# A nanobody against an actinomycete sensor histidine kinase

A tryptophan on one of the target's strands is the landmark of this site, with a pair of prolines close by and a glutamate farther along the surface. The target is a sensor histidine kinase from Actinomycetes, possibly just one domain of it, and the binder is a nanobody. Every structure and outcome here is computed by a predictive model, with no binding measured.

Target sequence: LRAPADALEPWPPERFEIAVDDLLDAHRSLGGTVELTRSGTPVTLSGEQANALQRALQEALSNARRHAPGAPVTATLAWHDDRVQLSVRNPLASARPAGAPGGGYGLIGMRERFESLPRGGSATVQDADGWFTLRAEAGLR

Starting nanobody: QVQLQESGGGLVQAGGSLRLSCAASGNTRSLRVMGWYRQAPGKEREFVAAIIGDTSTKYADSVKGRFTISRDNAKNTVYLQMNSLKPEDTAVYYCASFTDPYWGQGTQVTVSS

Folding the sequences together gives this model.
Amino acid sequence: LRAPADALEPWPPERFEIAVDDLLDAHRSLGGTVELTRSGTPVTLSGEQANALQRALQEALSNARRHAPGAPVTATLAWHDDRVQLSVRNPLASARPAGAPGGGYGLIGMRERFESLPRGGSATVQDADGWFTLRAEAGLR
Amino acid sequence: QVQLQESGGGLVQAGGSLRLSCAASGNTRSLRVMGWYRQAPGKEREFVAAIIGDTSTKYADSVKGRFTISRDNAKNTVYLQMNSLKPEDTAVYYCASFTDPYWGQGTQVTVSS
């Protein structure tokens, strides 16, 4: 039995949670502030799902350091029966249209990564009322 | 819905002090991360200070050592003590709730020399 070329070993929930914690710690060591709220029961993810979520969180934290230096980032990681959702929010100095090409958030590549997941997914950004929010989702079935 | 109401702004001479208050009401479940931003005329809003939980605080470099953020959980109120005020601190100061993302209406601080 051969796994597809882009499939990686599944990530048990403990491994994914460690990877999330490592990203939060890295953000804090760079002078950033982040509060993550978790809900639901984590499950095993495919390597593709785990990598997509990990990269989304990493990119969002990096962009928050550039666009809202010093300000707290607030994030949620919510596990549902049929999906896992990540949100990352930071305040804005000024409103910017969502999806600006090449603007530090890498949204085009991120959206494609989530939409290509075996159980589907999505990634969007919103710029509303002085807040920037990344929302990413991976289907679990 | 969280509602945020700032108070305590006003006119003060350089070197003086002011204490801003931000009273939160409504659904207060998401008040763990609170803070202050300010906006001077013709400039973008900038971060001033934040408090996470009871005692973890963060400050912009421009206000460190002069401003102190604190909170009174019994009153759902966040405070910004501003000492050694400079004309550069002149701005509208906004309270912010970061977890449920709300801005207050703002309070004017004017520092004259």
């Amino acid at each position: 039995l051969r796994a597809p070329a882009d499939a990686l070993e599944p990530w048990p929930p403990e491994r994914f949670e460690i990877a999330v914690d490592d990203l939060l710690d890295a953000h804090r060591s760079l002078g950033g502030t982040v509060e993550l709220t978790r809900s639901g029961t984590p499950v095993t993810l495919s390597g593709e799902q785990a990598n997509a979520l990990q990269r989304a969180l990493q990119e969002a934290l990096s962009n928050a350091r550039r666009h809202a230096p010093g300000a707290p980032v607030t994030a949620t990681l919510a596990w549902h029966d049929d999906r896992v959702q990540l949100s990352v929010r930071n305040p804005l100095a000024s409103a910017r249209p969502a999806g600006a090409p090449g603007g530090g958030y890498g949204l085009i590549g991120m959206r494609e990564r989530f939409e290509s997941l075996p159980r589907g997914g999505s990634a969007t950004v919103q710029d509303a009322d002085g807040w920037f929010t990344l929302r990413a989702e991976a289907g679990l079935r | 819905q969280v509602q945020l109401q700032e108070s305590g702004g006003g006119l003060v001479q350089a070197g003086g002090s002011l204490r801003l208050s931000c009273a939160a009401s409504g659904n207060t479940r998401s008040l763990r991360v609170m803070g202050w931003y300010r906006q001077a005329p013709g400039k973008e809003r900038e971060f001033v200070a934040a408090i996470i939980g009871d005692t973890s605080t963060k400050y912009a470099d421009s206000v460190k050592g002069r401003f102190t953020i604190s909170r009174d959980n019994a009153k759902n109120t966040v405070y910004l003590q501003m000492n050694s005020l400079k004309p550069e601190d002149t701005a509208v100061y906004y309270c912010a709730s970061f977890t449920d993302p709300y801005w207050g209406q703002g309070t004017q601080v004017t520092v004259s020399s």

Numbering runs sequentially along each chain and follows no antibody scheme. At the start, the binder's CDR3 and framework W103 lie against the target's W131 and P91. Binder V33, F47 and A50 gather around target P72, while binder R32 forms a salt bridge with target E35.

## CDR3 positions 97 and 98

The first variant, F98W in CDR3, underperforms the starting design in silico. The original phenylalanine rests against target P72, P91 and W131, and its backbone hydrogen-bonds to target T74. Tryptophan is also aromatic but larger, and here the model cannot place the binder confidently, so no new contacts explain the loss.

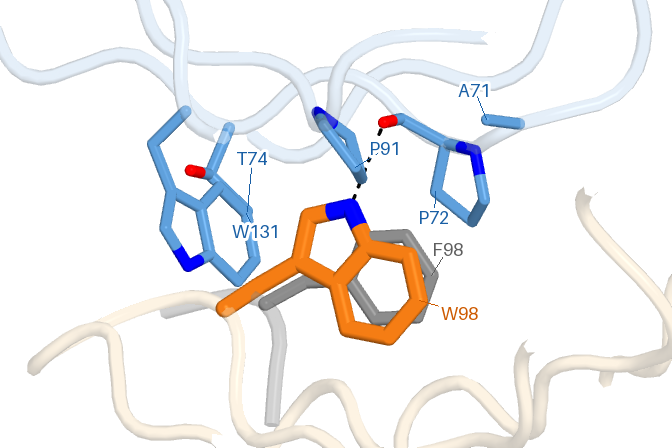
F98W beside target A71, P72, T74, P91 and W131, with the old side chain in gray, the new one in orange and target residues in blue. The close-ups each come from a single predicted structure, whose polar contacts are dashed; the text counts only contacts that most of the models share.

Next door, S97Y is predicted to be very damaging. The serine only grazes target W131, and the tyrosine variant has no reliable pose. A large ring may crowd the base of CDR3.

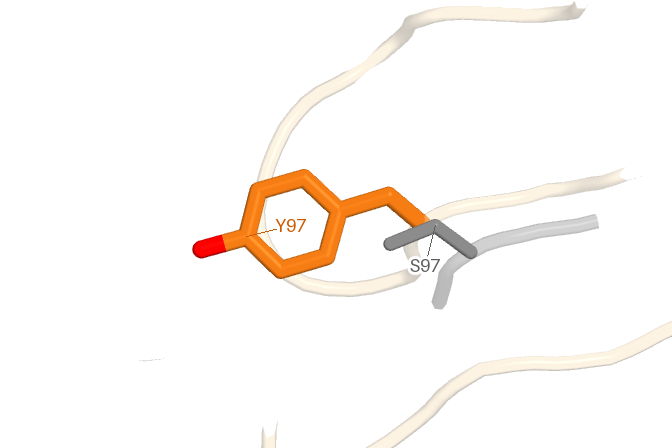
S97Y, with no target residue near enough to draw.

With S97I, predicted affinity decreases sharply. Serine's faint contact with target W131 again gives way to an uncertain complex. Since both an aromatic and a branched replacement fare badly, this position probably needs a small residue.

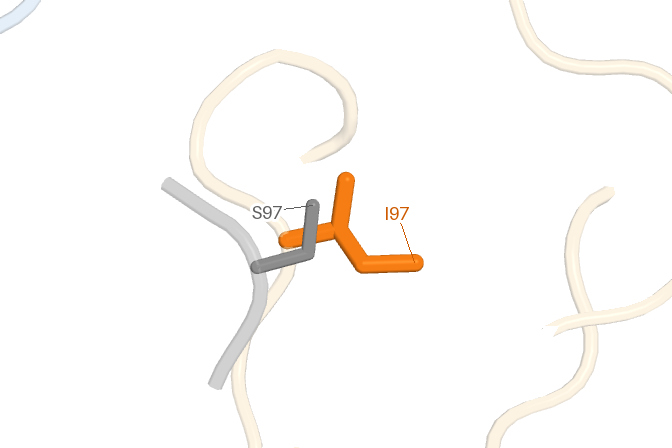
S97I, with no target residue within drawing range.

F98T is predicted to impair binding severely. No dependable pose emerges, but threonine is presumably too short to span target P72, P91 and W131 as the phenyl ring does.

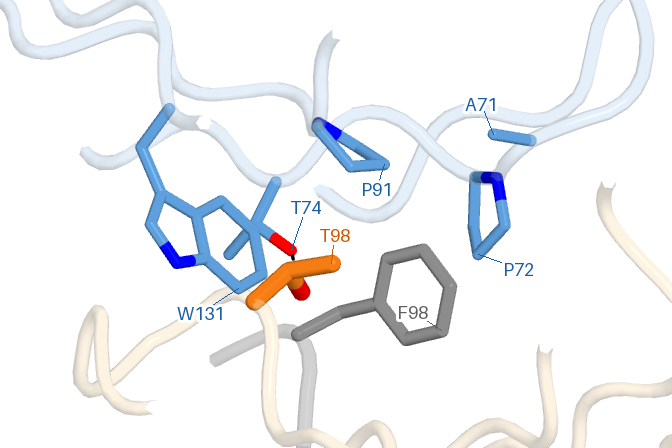
F98T among target A71, P72, T74, P91 and W131.

## CDR2 and the surface around target P72

K58I, in CDR2, is predicted to be harmless but no help. The lysine hydrogen-bonds to the backbone of target G31 and leans on G70, whereas isoleucine contacts target T33. The exchange appears to come out even, so the starting design remains the running best.

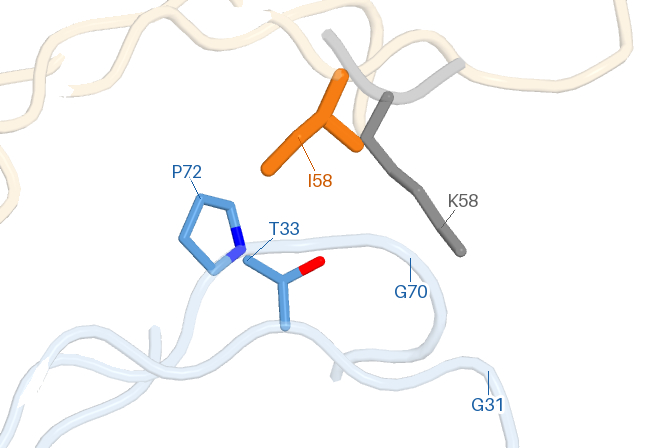
K58I near target G31, T33, G70 and P72.

A50M, also in CDR2, underperforms badly in silico. Alanine's methyl group sits directly against target P72, and methionine leaves the binding mode unresolved. There is probably no room for a long side chain.

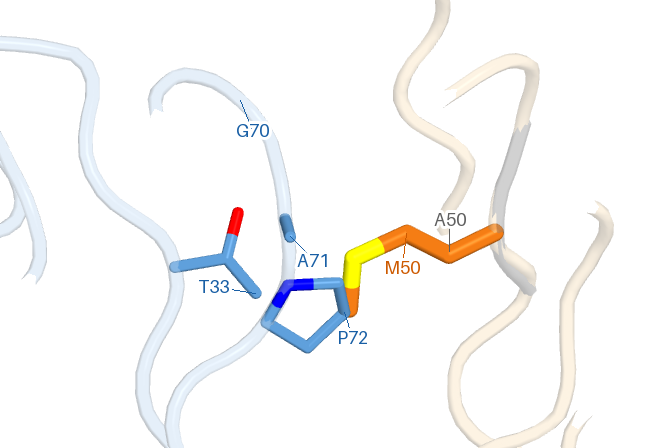
A50M laid onto the earlier design's pose, with target T33, G70, A71 and P72.

I52R is predicted to be very harmful. This CDR2 isoleucine lies against target E35, so an arginine might seem a natural partner, yet the variant yields no trustworthy complex. Binder R32 already pairs with that glutamate, and a second long cation may crowd it.

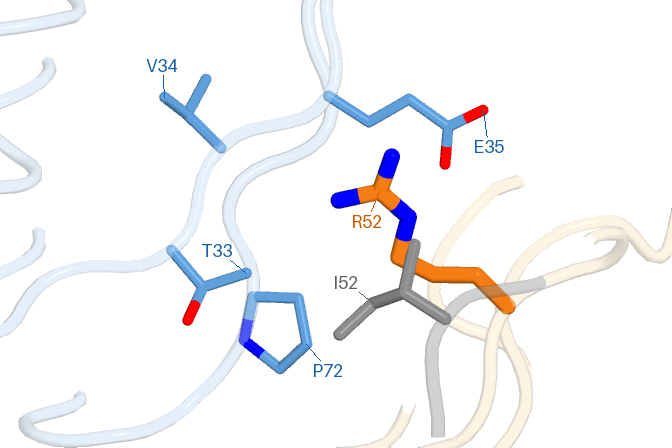
I52R beside target T33, V34, E35 and P72.

## CDR3 along target P91 and W131

For F98N, predicted affinity decreases steeply. Phenylalanine's contacts with target P72, P91 and W131 are replaced by no credible pose. As with threonine, a small polar group seems a poor match for these rings.

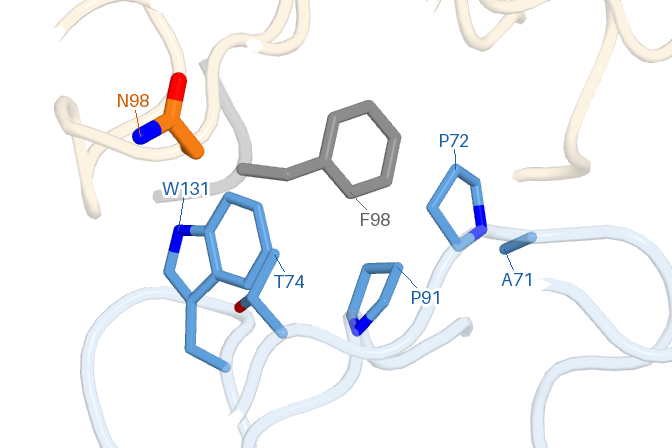
F98N laid onto the earlier design's pose, with target A71, P72, T74, P91 and W131.

Y102K, late in CDR3, is predicted to improve binding and becomes the running best. Both tyrosine and lysine merely brush target W131. Elsewhere, binder T99 gains contact with target T74 and binder K58 eases away from target G70. These small shifts do not clearly explain the gain, which may be an indirect effect on the loop.

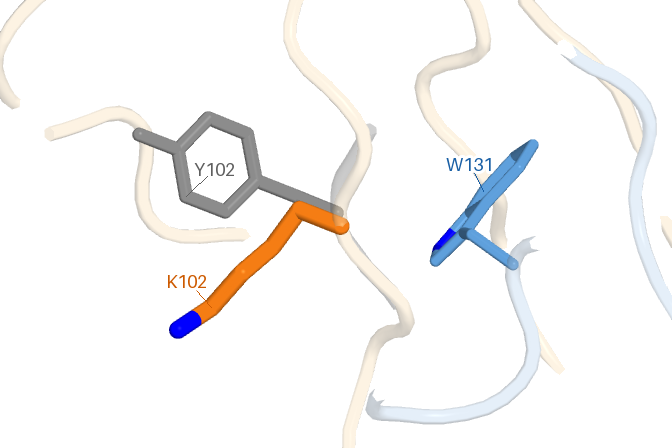
Y102K next to target W131.

F98W, now made alongside K102, outperforms the running best in silico and is carried forward. Tryptophan keeps phenylalanine's contacts with target P72, P91 and W131, adds packing against T74, and hydrogen-bonds to the P72 backbone, presumably through its indole NH. Its own backbone hydrogen bond switches from target T74 to R89. Binder Y37 also reaches target A71, while binder T99 loses its T74 contact.

A broad ring with a hydrogen bond donor seems well suited to this patch. However, the same mutation fares worse alongside Y102, so its predicted benefit depends on the background.

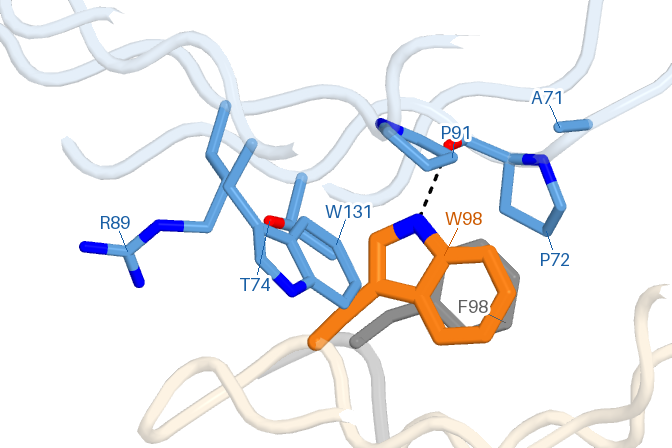
F98W with target A71, P72, T74, R89, P91 and W131.

W98Y is predicted to be highly damaging. Tyrosine still lies against target P72, T74, P91 and W131, but the hydrogen bonds to the P72 backbone and to R89 disappear. Covering the same residues is apparently not enough.

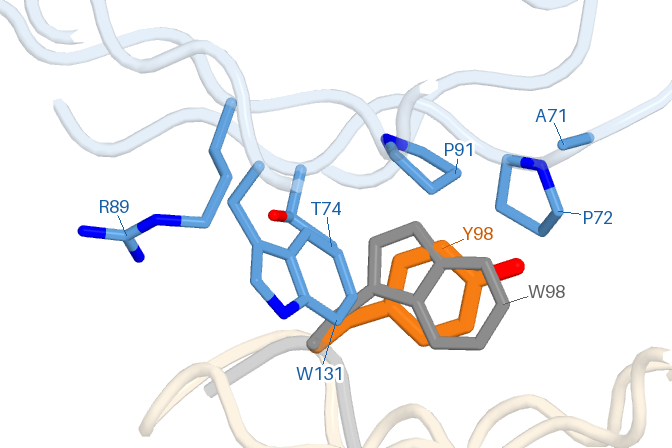
W98Y with target A71, P72, T74, R89, P91 and W131.

## CDR2 beside target T33

K58V is predicted to be advantageous, and it joins W98 and K102 in the running best. By this stage the lysine only skims target G31, T33 and G70, whereas valine settles against T33. A short hydrophobic group plausibly suits that threonine's methyl. Isoleucine makes the same contact without a gain, but in a design where lysine still has its hydrogen bond to lose, so either size or background could account for the difference.

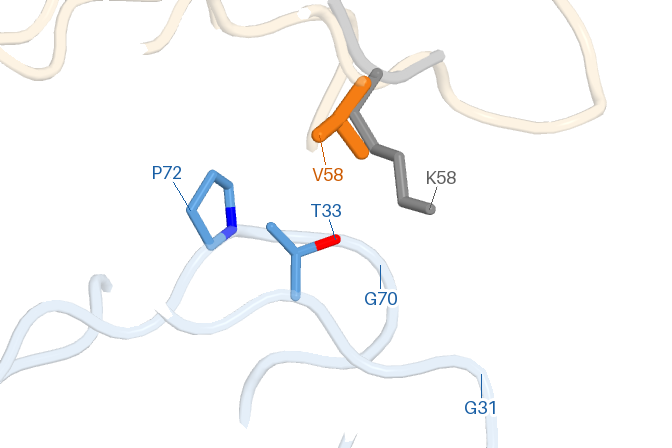
K58V near target G31, T33, G70 and P72.

## The CDR3 residues facing target W131

The reversion W98F underperforms the running best in silico. Phenylalanine retains target P72, P91 and W131, and its backbone hydrogen bond returns from R89 to T74. The bond to the P72 backbone and the packing on T74 are lost, as is binder I52's contact with target P72. This supports a role for the indole's extra surface and donor.

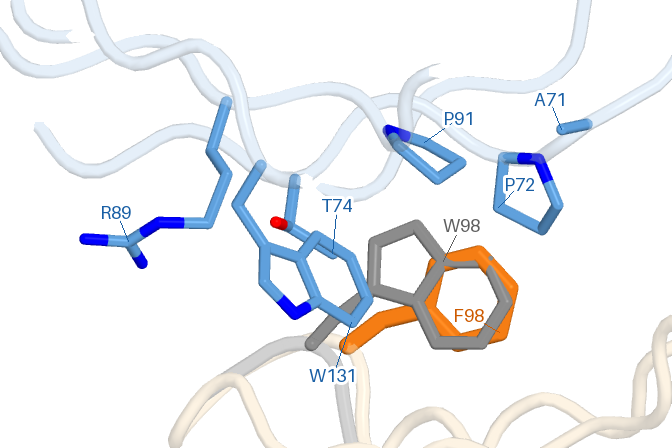
W98F with target A71, P72, T74, R89, P91 and W131.

Restoring tyrosine with K102Y is predicted to impair binding. Either residue has only a glancing contact with target W131, so the contacts offer no explanation. Still, lysine comes out ahead with either F98 or W98 in the binder.

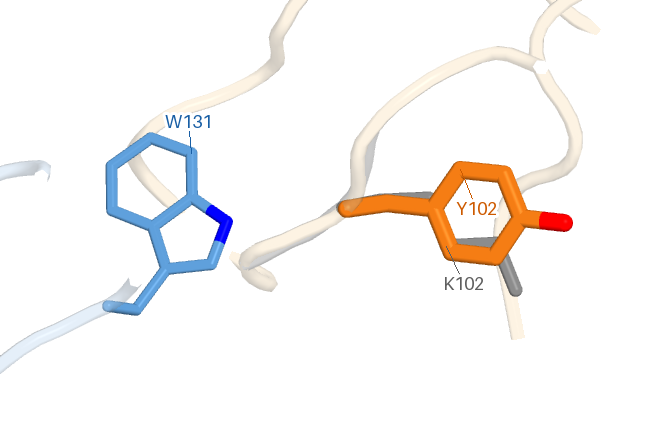
K102Y next to target W131.

W98Y, this time with V58 present, again underperforms by a wide margin in silico. The ring keeps its packing partners but loses tryptophan's hydrogen bonds to target P72 and R89, and binder V33 and I52 both slip off P72. Phenylalanine lacks those bonds too and costs less, so tyrosine's hydroxyl may be an added burden in this snug spot.

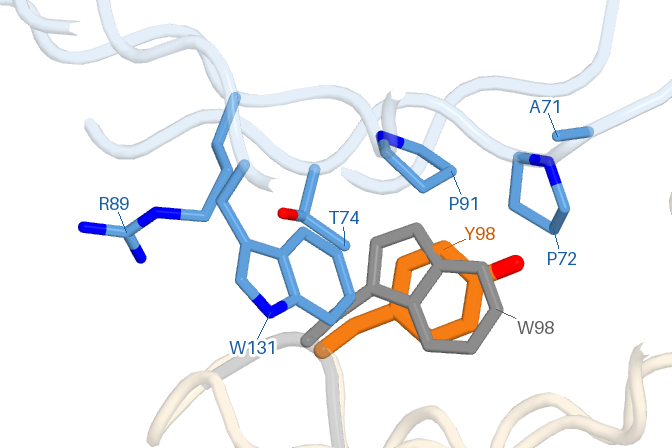
W98Y in the V58 design, with target A71, P72, T74, R89, P91 and W131.

## CDR2 against target P72

A50S is predicted to be tolerated, with no real change, and alanine stays. Serine touches target P72 just as alanine does. Set beside the methionine variant, this suggests that size matters more here than polarity.

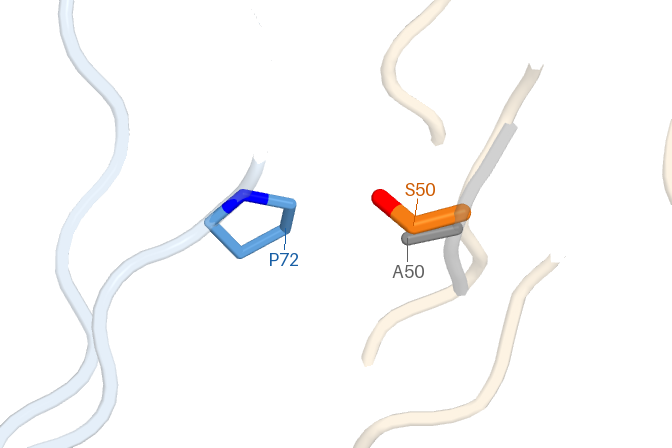
A50S against target P72.

## CDR3 against target R89

P101F is predicted to be strongly harmful. Like proline, phenylalanine lies against target R89 and W131, and it even adds a backbone hydrogen bond to W131. But binder W98 and T99 both lose their backbone bonds to target R89, and binder A96 loses contact with W131. Proline's rigidity probably holds CDR3 in the shape those interactions need.

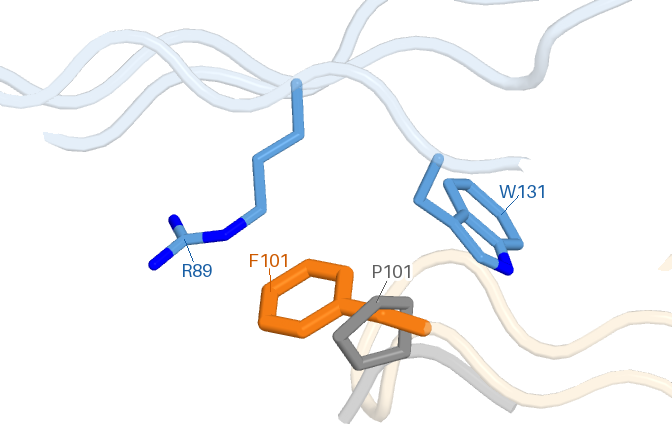
P101F beside target R89 and W131.

## What this target wants from a binder

The best design overall carries K58V, F98W and Y102K. It far outperforms the starting nanobody in silico, and its interface is modelled with confidence.

Final nanobody: QVQLQESGGGLVQAGGSLRLSCAASGNTRSLRVMGWYRQAPGKEREFVAAIIGDTSTVYADSVKGRFTISRDNAKNTVYLQMNSLKPEDTAVYYCASWTDPKWGQGTQVTVSS

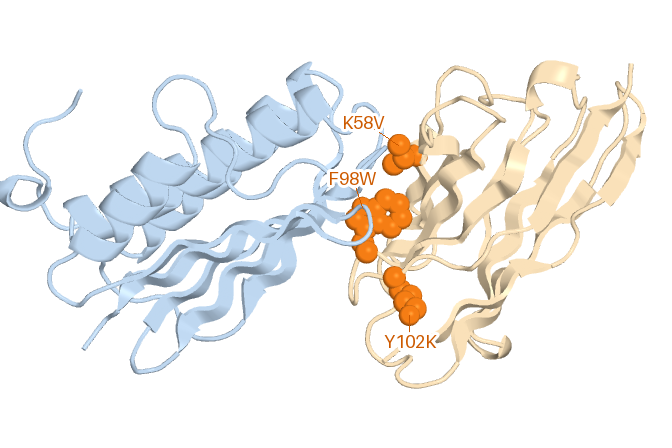
The whole final complex, with the target in pale blue, the binder in pale orange and the side chains that differ from the start as orange spheres.

The predictions favor a large aromatic at binder position 98, spanning target P72, T74, P91 and W131. Tryptophan, which also hydrogen-bonds to the P72 backbone, does best when paired with lysine at 102. They also favor keeping binder P101, which appears to support the backbone bonds from W98 and T99 to target R89.

In CDR2, the preferences are alanine or serine at 50 against target P72, isoleucine at 52 beside E35, and valine at 58 against T33. Binder R32 supplies the salt bridge to target E35, while V33, Y37, F47 and W103 cover the target's prolines and tryptophan, though none of these binder positions is varied here.

The changes to avoid, according to the predictions, are bulk at binder positions 50 and 97, arginine at 52, tyrosine or small polar residues at 98, and an aromatic in place of P101.